Scientist: The site on this alphaproteobacterial Selenoprotein O poses a mixed problem: a helix exposes leucines and alanines, while charged residues crowd its edges. How does a 90-residue minibinder cover the greasy part and accommodate the charges?

The target is: MSTAEPQTIHTQLGPAFYDVVTPARFPQYILRYRNQRAAEQIGLQDLSDEQFIDHFGRFMPLQGSLPEPLALRYHGHQFGTYNPELGDGRGFLFAQYKDQQTGHLLDLGTKGSGRTPYARTADGRLTLKGGVREVLATELLTALNVPTSQSFSLIETGEALERHDEPSPTRSSVLVRLLHSHIRIGSFQRLAYLGQADNLEKSCCATQCVITILN

The starting binder is: MDEKFEELIEFLRSLEDDDDDDDDMDLEEFFEFLDGNGVFALVFKYVDEFWRSREDDGEVNEEDEEERLKQASRILRVKELFERLLEDIQ

Colleague: It begins with helices against target Leu136, Leu140, Leu141 and Leu144, and an acidic loop near Arg133. All structures here are computed, and each mutation's effect is inferred from a predicted interface score rather than measured.

Scientist: Take p.Asp18Ser/p.Arg74Leu. Binder Asp18 forms a salt bridge with target Arg177, and Arg74 rests on target Ala143, near the similarly charged Arg37.

Colleague: Predicted affinity is essentially unchanged, so the start remains the incumbent. The pose shifts, Ser18 grazes target Lys111, and Leu74 meets Glu139, Thr142 and Ala143. Relieving repulsion may offset the lost bridge.

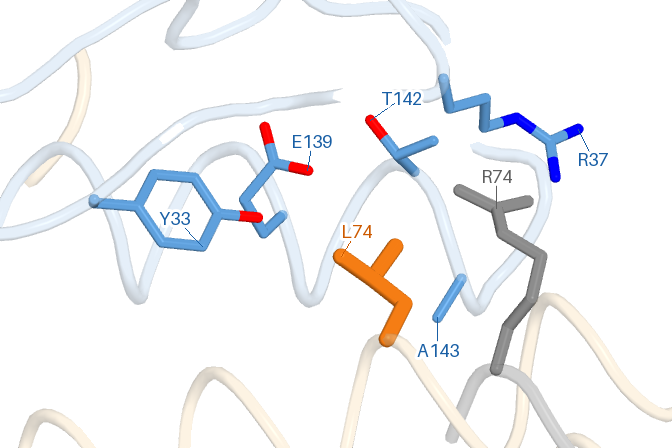
Binder p.Arg74Leu near target Arg37, Glu139, Thr142 and Ala143, with the old side chain gray, the new one orange and target residues blue. Here and below, any dashes link polar atoms that lie close in one sampled model; only those that persist from model to model count as bonds in the text.

Scientist: What about p.Arg13Leu/p.Phe40Tyr? Binder Arg13 lies against target Leu141, and Phe40 just reaches Leu140.

Colleague: The modelled interface holds level, and the incumbent stays. Both replacements keep those contacts, suggesting that target Leu141 needs no charge from position 13.

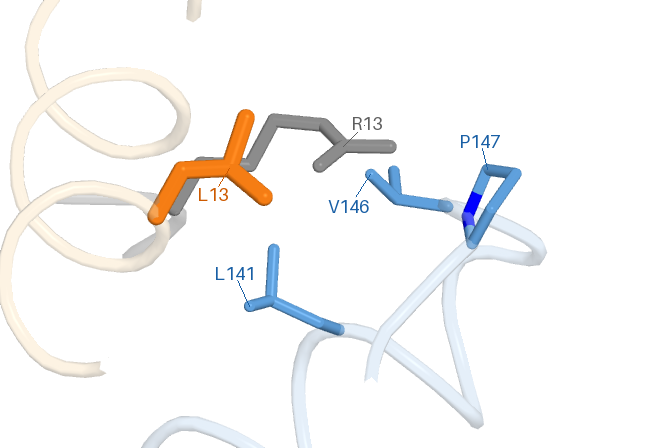
Binder p.Arg13Leu beside target Leu141, Val146 and Pro147.

Scientist: And p.Phe30Tyr/p.Phe31Tyr? Binder Phe30 covers target Arg133 and Leu136, while Phe31 covers Val132 and Leu136.

Colleague: It ties with the incumbent and is set aside. Tyr30 retains only target Arg133, and Tyr31 has no lasting contact. A new backbone hydrogen bond from binder Met25 to target Lys129 may compensate.

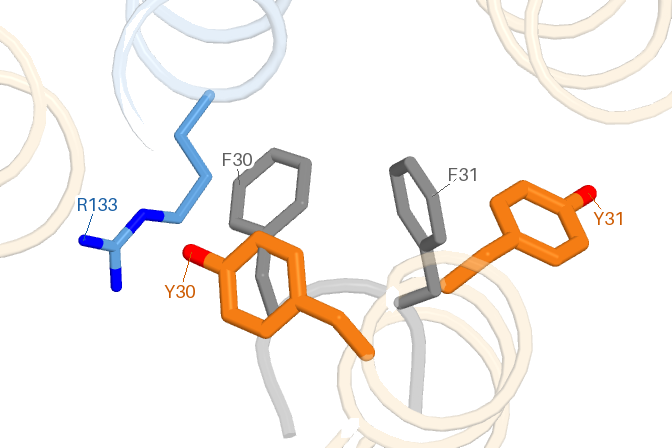
Binder p.Phe30Tyr/p.Phe31Tyr near target Arg133, with the old binder superposed on the new pose.

Scientist: In the loop, consider p.Asp18Gln/p.Asp20Trp/p.Asp23Gln. These aspartates hold target Arg177 by a salt bridge, and Arg90 and Arg133 by backbone hydrogen bonds, respectively.

Colleague: Predicted affinity hardly moves, so none is kept. Gln18 engages target Arg90 and Lys111, Trp20 lies on Arg133, and Gln23 meets Glu166. The loop seems able to swap partners.

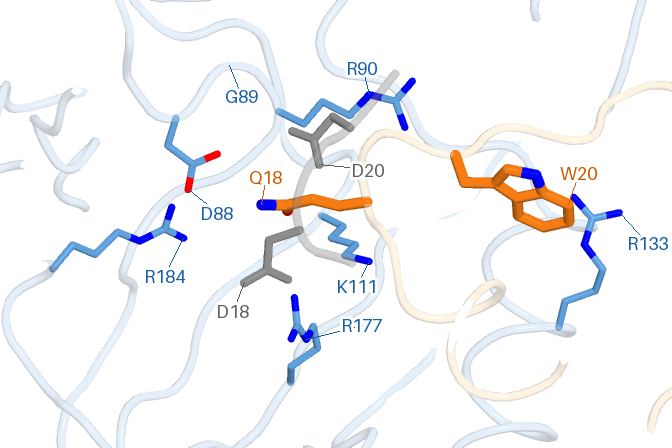
Binder p.Asp18Gln/p.Asp20Trp near target Arg90, Lys111, Arg133 and Arg177.

Scientist: How does p.Leu34Phe/p.Phe40Tyr fare? Both original binder residues only brush target Leu140.

Colleague: It is comparable by the score, and the incumbent stands. In a shifted pose, both rings contact target Leu140, and Phe34 also reaches Leu136. Binder Leu12 and Phe31 lose some packing, perhaps cancelling the gain.

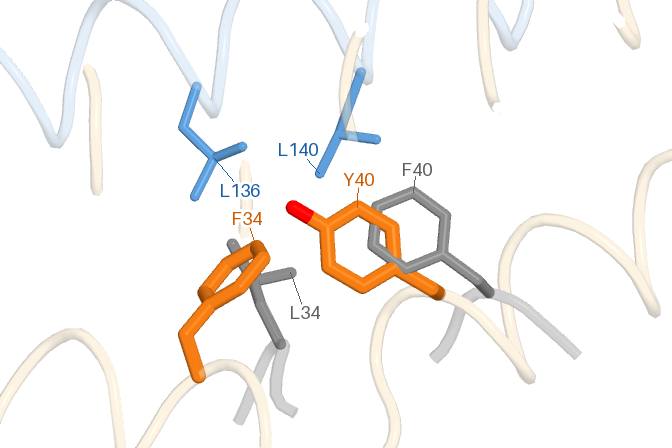
Binder p.Leu34Phe/p.Phe40Tyr beside target Leu136 and Leu140.

Scientist: Then p.Asp24Gly/p.Leu85Phe? Binder Asp24 sits near the target's negative Asp165, and Leu85 touches Arg32, Val132 and Leu136.

Colleague: The pair is predicted to stabilize the complex and becomes the incumbent. Phe85 spans target Tyr33, Val132, Val135 and Leu136. Gly24 skims the loop around Asp165, and binder Asp23 gains salt bridges to target Lys129 and Arg133. Fuller hydrophobic packing and reduced repulsion are both plausible causes, but they cannot be separated.

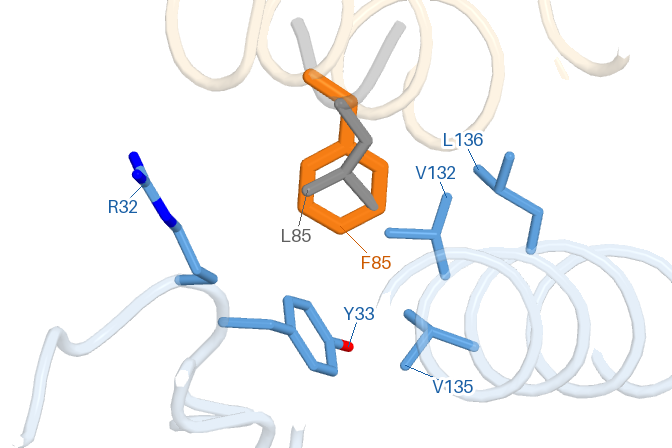
Binder p.Leu85Phe among target Arg32, Tyr33, Val132, Val135 and Leu136.

Scientist: On that background, what of p.Arg13Gln/p.Val43Ser/p.Arg74Asn? Binder Arg13 now hydrogen-bonds to target Pro147's backbone, Val43 contacts Leu140, and Arg74 bonds to Ala143's backbone and Asn145.

Colleague: Predicted affinity increases, and all three are carried forward. Gln13 lies on target Leu141, Ser43 grazes Leu140 and Leu144, and Asn74 rests on Ala143. Shedding positive charge might suit this arginine-rich site, yet earlier variants with leucine at either arginine position brought no gain. The contacts leave the improvement unexplained.

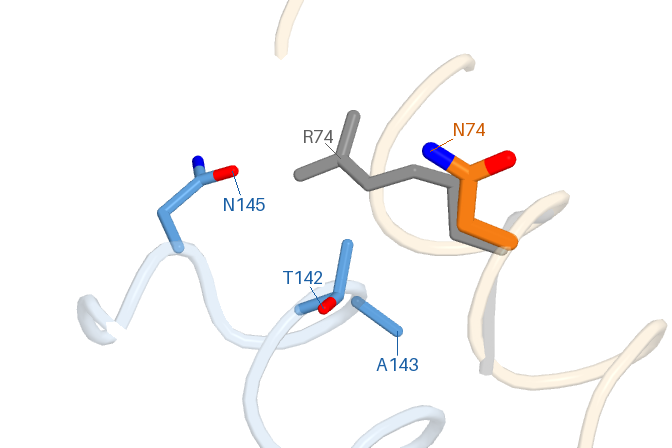
Binder p.Arg74Asn beside target Thr142, Ala143 and Asn145.

Scientist: What happens with p.Glu16Arg/p.Tyr46Ser? Binder Glu16 touches target Thr138 and hydrogen-bonds to Thr148, Ser149 and, through backbone, Lys111. Tyr46 brushes target Leu144.

Colleague: The modelled interface deteriorates sharply, so the incumbent stays. Arg16 lies along target Glu134 and Thr138, keeping the Lys111 and Thr148 bonds but losing Ser149. Ser46 has no stable contact. A long cation near target Lys111 may fit poorly, or losing the tyrosine may loosen the binder's fold.

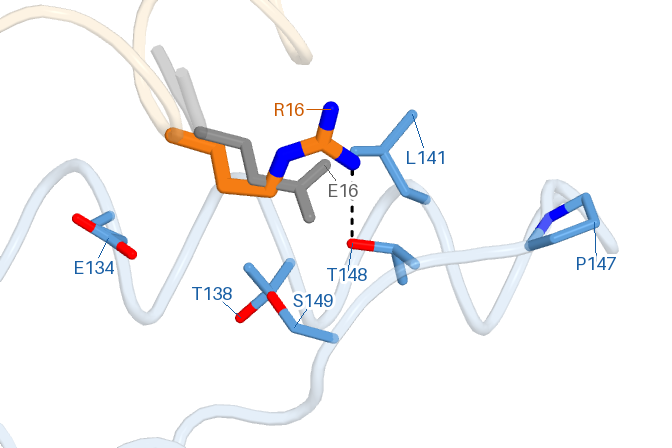
Binder p.Glu16Arg near target Glu134, Thr138, Thr148 and Ser149.

Scientist: And p.Ile75Leu/p.Arg77Ala? Binder Ile75 skims target Leu140, Ala143 and Leu144. Arg77 bridges to target Glu139 but presses against Arg37.

Colleague: Predicted affinity is similar, and neither is adopted. Leu75 settles on target Ala143, while Ala77 loses contact. The arginine's attraction and repulsion may have roughly balanced.

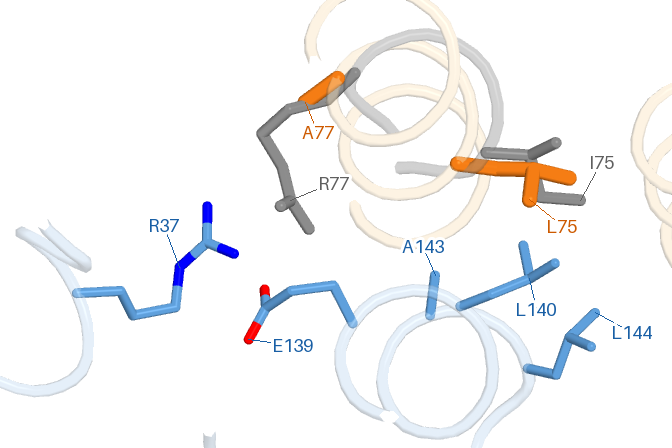
Binder p.Ile75Leu/p.Arg77Ala near target Arg37, Glu139, Leu140, Ala143 and Leu144.

Scientist: Consider p.Leu12Thr/p.Phe30Val/p.Leu34Ser. Binder Leu12 covers target Ala137, Leu140 and Leu141, Phe30 lies on Arg133, and Leu34 just reaches Leu136.

Colleague: That set is predicted to destabilize the complex and is dropped. Thr12 keeps the same neighbors, but Val30 and Ser34 fall out of contact. Smaller or more polar side chains probably cover the target helix less well, though no single mutation can be blamed.

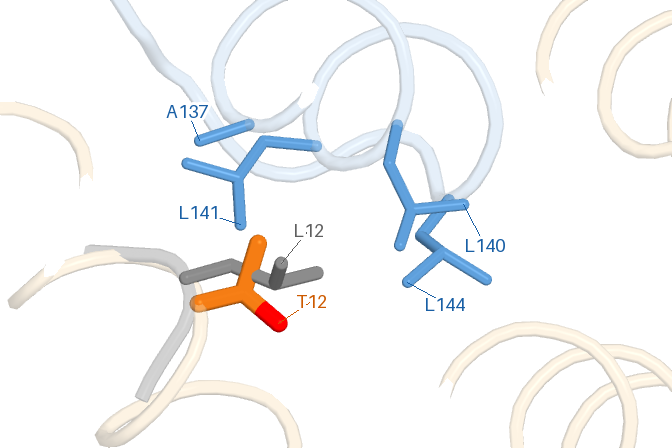
Binder p.Leu12Thr against target Ala137, Leu140, Leu141 and Leu144.

Scientist: What about p.Leu34Phe/p.Ile89Leu? Binder Leu34 grazes target Leu136, and Ile89 touches Arg32, with a backbone hydrogen bond to Arg171.

Colleague: This variant is superior by the score and becomes the incumbent. Phe34 packs against target Leu136, Leu89 preserves the isoleucine's contacts, and binder Asp19 gains a salt bridge to target Arg120. The ring may fill space better, but it brought no gain earlier alongside Tyr40, so the background or Leu89 may matter.

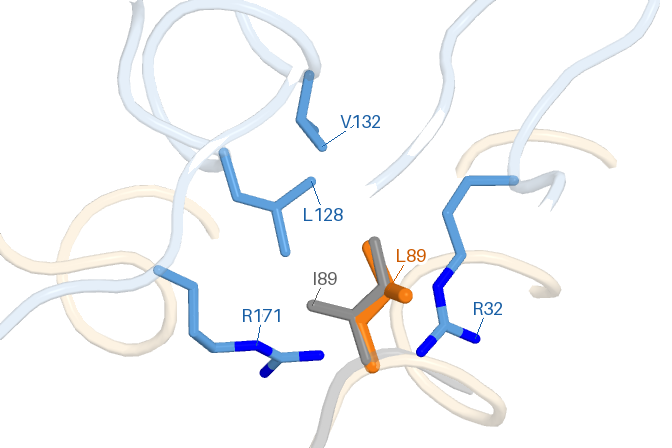
Binder p.Ile89Leu near target Arg32, Leu128, Val132 and Arg171.

Scientist: How about p.Met25Leu/p.Asp26Ser? Binder Met25 makes a backbone hydrogen bond with target Lys129, and Asp26 rests on Pro167.

Colleague: The modelled interface is about as good, leaving the incumbent in place. Both contacts persist, and plausibly neither needs a particular side chain. Binder Asp18 and Asp19 lose their salt bridges without evident cost.

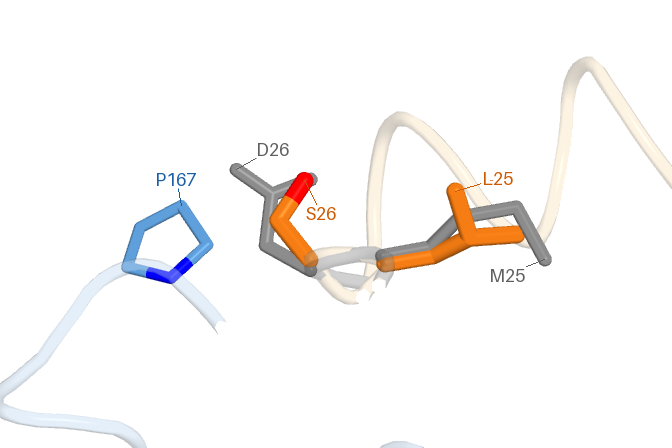
Binder p.Met25Leu/p.Asp26Ser near target Pro167.

Scientist: And p.Gln13His/p.Glu16Leu? Binder Gln13 lies on target Leu141, while Glu16 touches Thr138 and hydrogen-bonds to Thr148.

Colleague: Predicted affinity stays level, so neither is retained. His13 keeps target Leu141, and Leu16 meets Glu134, Ala137 and Thr138. Nonpolar packing apparently substitutes for the hydrogen bond.

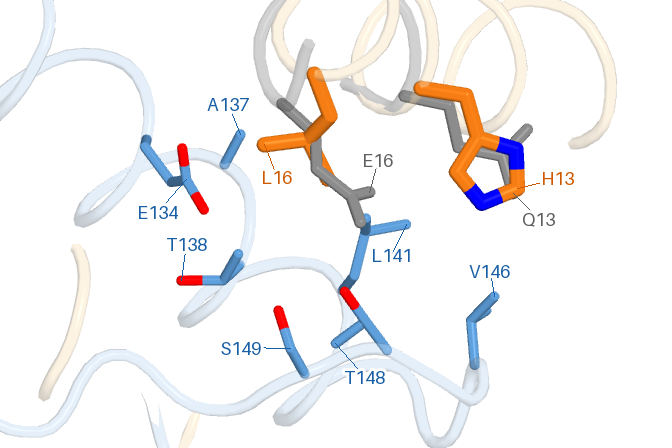
Binder p.Gln13His/p.Glu16Leu near target Glu134, Ala137, Thr138, Leu141 and Thr148.

Scientist: What of p.Gln13His/p.Asp88Glu? Binder Gln13 contacts target Leu141, and Asp88 only skims Arg32.

Colleague: The score shows no real difference, and the incumbent continues. His13 again lies on target Leu141, and Glu88 still only skims Arg32, so the longer acid seems to add little.

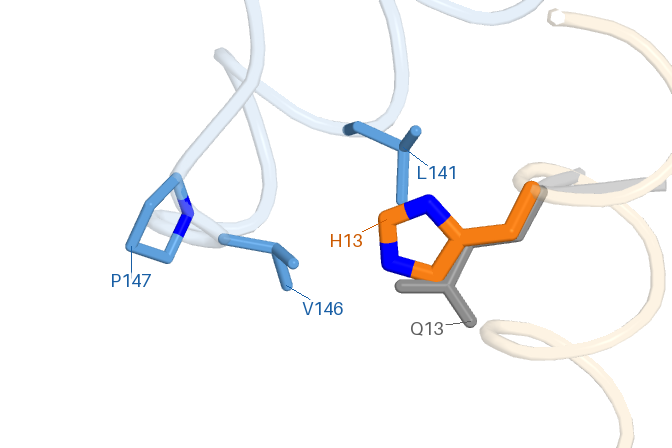
Binder p.Gln13His beside target Leu141, Val146 and Pro147.

Scientist: Take p.Glu16Leu/p.Val39Pro/p.Arg77Phe. Binder Glu16 engages target Thr138 and Thr148, Val39 contacts Leu140, and Arg77 lies against Arg37.

Colleague: Predicted affinity is lower, and the variant is discarded. Leu16 meets target Lys111, Glu134 and Thr138. Pro39 only brushes Leu140, and Phe77 grazes Tyr33, Arg37 and Glu139. Since Leu16 was tolerated before, suspicion falls on the other mutations: proline may disturb its helix, or the ring may fit poorly among charges.

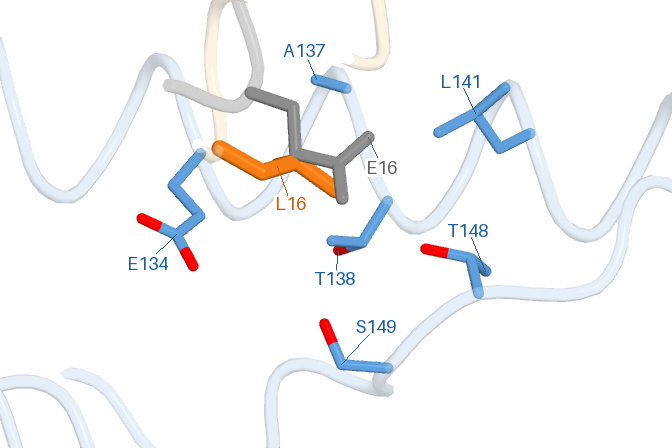
Binder p.Glu16Leu near target Glu134, Ala137, Thr138 and Thr148.

Scientist: And p.Gln13His/p.Glu16Leu/p.Asp48Asn? Binder Gln13 touches target Leu141, Glu16 touches Thr138 and Thr148, and Asp48 has no regular partner.

Colleague: The modelled interface neither improves nor deteriorates appreciably, so the incumbent holds. His13 and Leu16 pack as they did when paired before. Asn48 stays out of contact, which probably explains why it adds nothing.

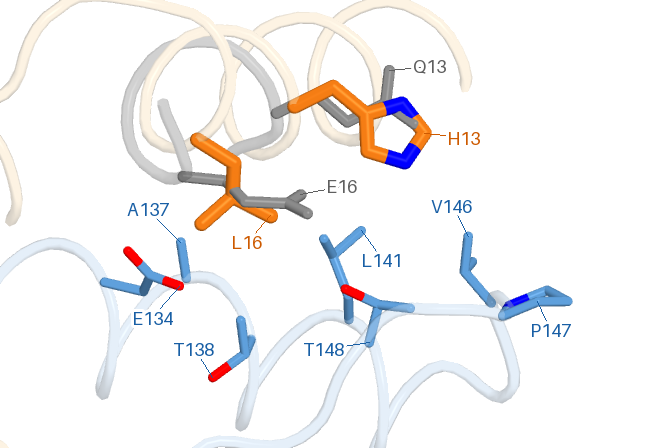
Binder p.Gln13His/p.Glu16Leu beside target Glu134, Ala137, Thr138 and Leu141.

Scientist: How does p.Glu16Leu/p.Phe40Leu compare? Binder Glu16 contacts target Thr138 and Thr148, and Phe40 rests on Leu140.

Colleague: Predicted affinity is much the same, and the incumbent remains. Leu16 again covers target Glu134, Ala137 and Thr138, while Leu40 keeps Leu140. That contact does not appear to require a ring.

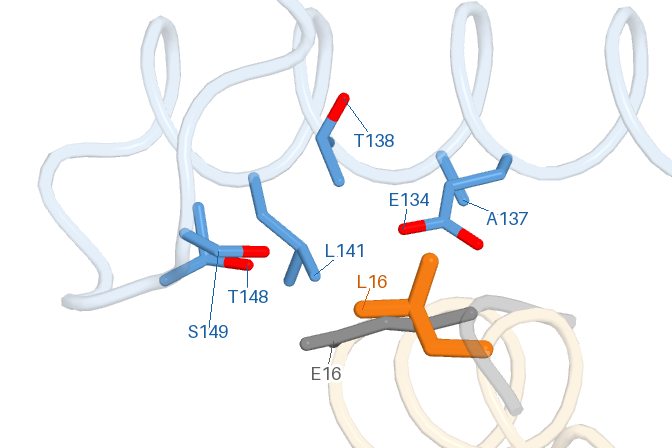
Binder p.Glu16Leu alongside target Glu134, Ala137, Thr138 and Leu141.

Scientist: Which design comes out best overall?

Colleague: The one carrying p.Arg13Gln/p.Asp24Gly/p.Leu34Phe/p.Val43Ser/p.Arg74Asn/p.Leu85Phe/p.Ile89Leu. Its predicted affinity is far higher than the start's, and its interface is modelled with confidence.

Its sequence is: MDEKFEELIEFLQSLEDDDDDDDGMDLEEFFEFFDGNGVFALSFKYVDEFWRSREDDGEVNEEDEEERLKQASNILRVKELFERFLEDLQ

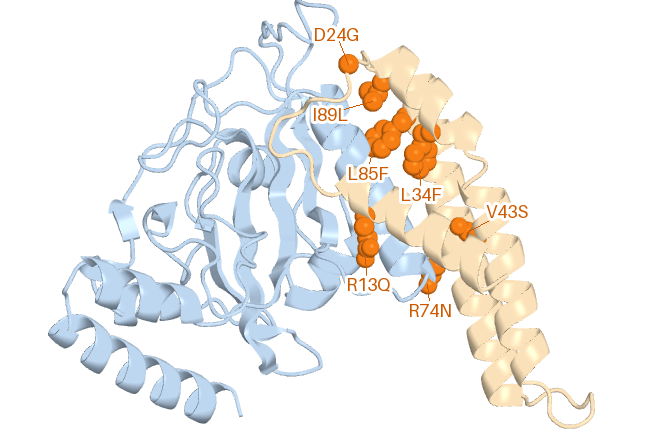
The final complex, with the target pale blue, the binder pale orange and side chains that differ from the start as orange spheres.

Scientist: So what does this target want from a binder?

Colleague: The predictions favor broad hydrophobic coverage of its helix. Binder Ile9, Leu12, Val39, Phe40, Ile75 and Val78 cover the stretch around target Leu140 and Leu141. Leu27, Phe31, Phe34, Leu81, Phe82 and Phe85 cover the stretch around Val132 and Leu136, with Phe30 over Lys129 and Arg133. Several of these positions were never varied, so their roles rest on contacts alone.

At the rim, the predictions favor small or neutral polar residues at binder positions 13, 43 and 74, and glycine at 24 beside target Asp165. The loop's aspartates pair with target lysines and arginines, though individual bridges seem dispensable. Position 16 accepts glutamate or leucine.

They disfavor arginine at 16 with serine at 46, most strongly, and also shrinking 12, 30 and 34 together, or combining proline at 39 with phenylalanine at 77. Because the mutations came in groups, these preferences apply most securely to the combinations.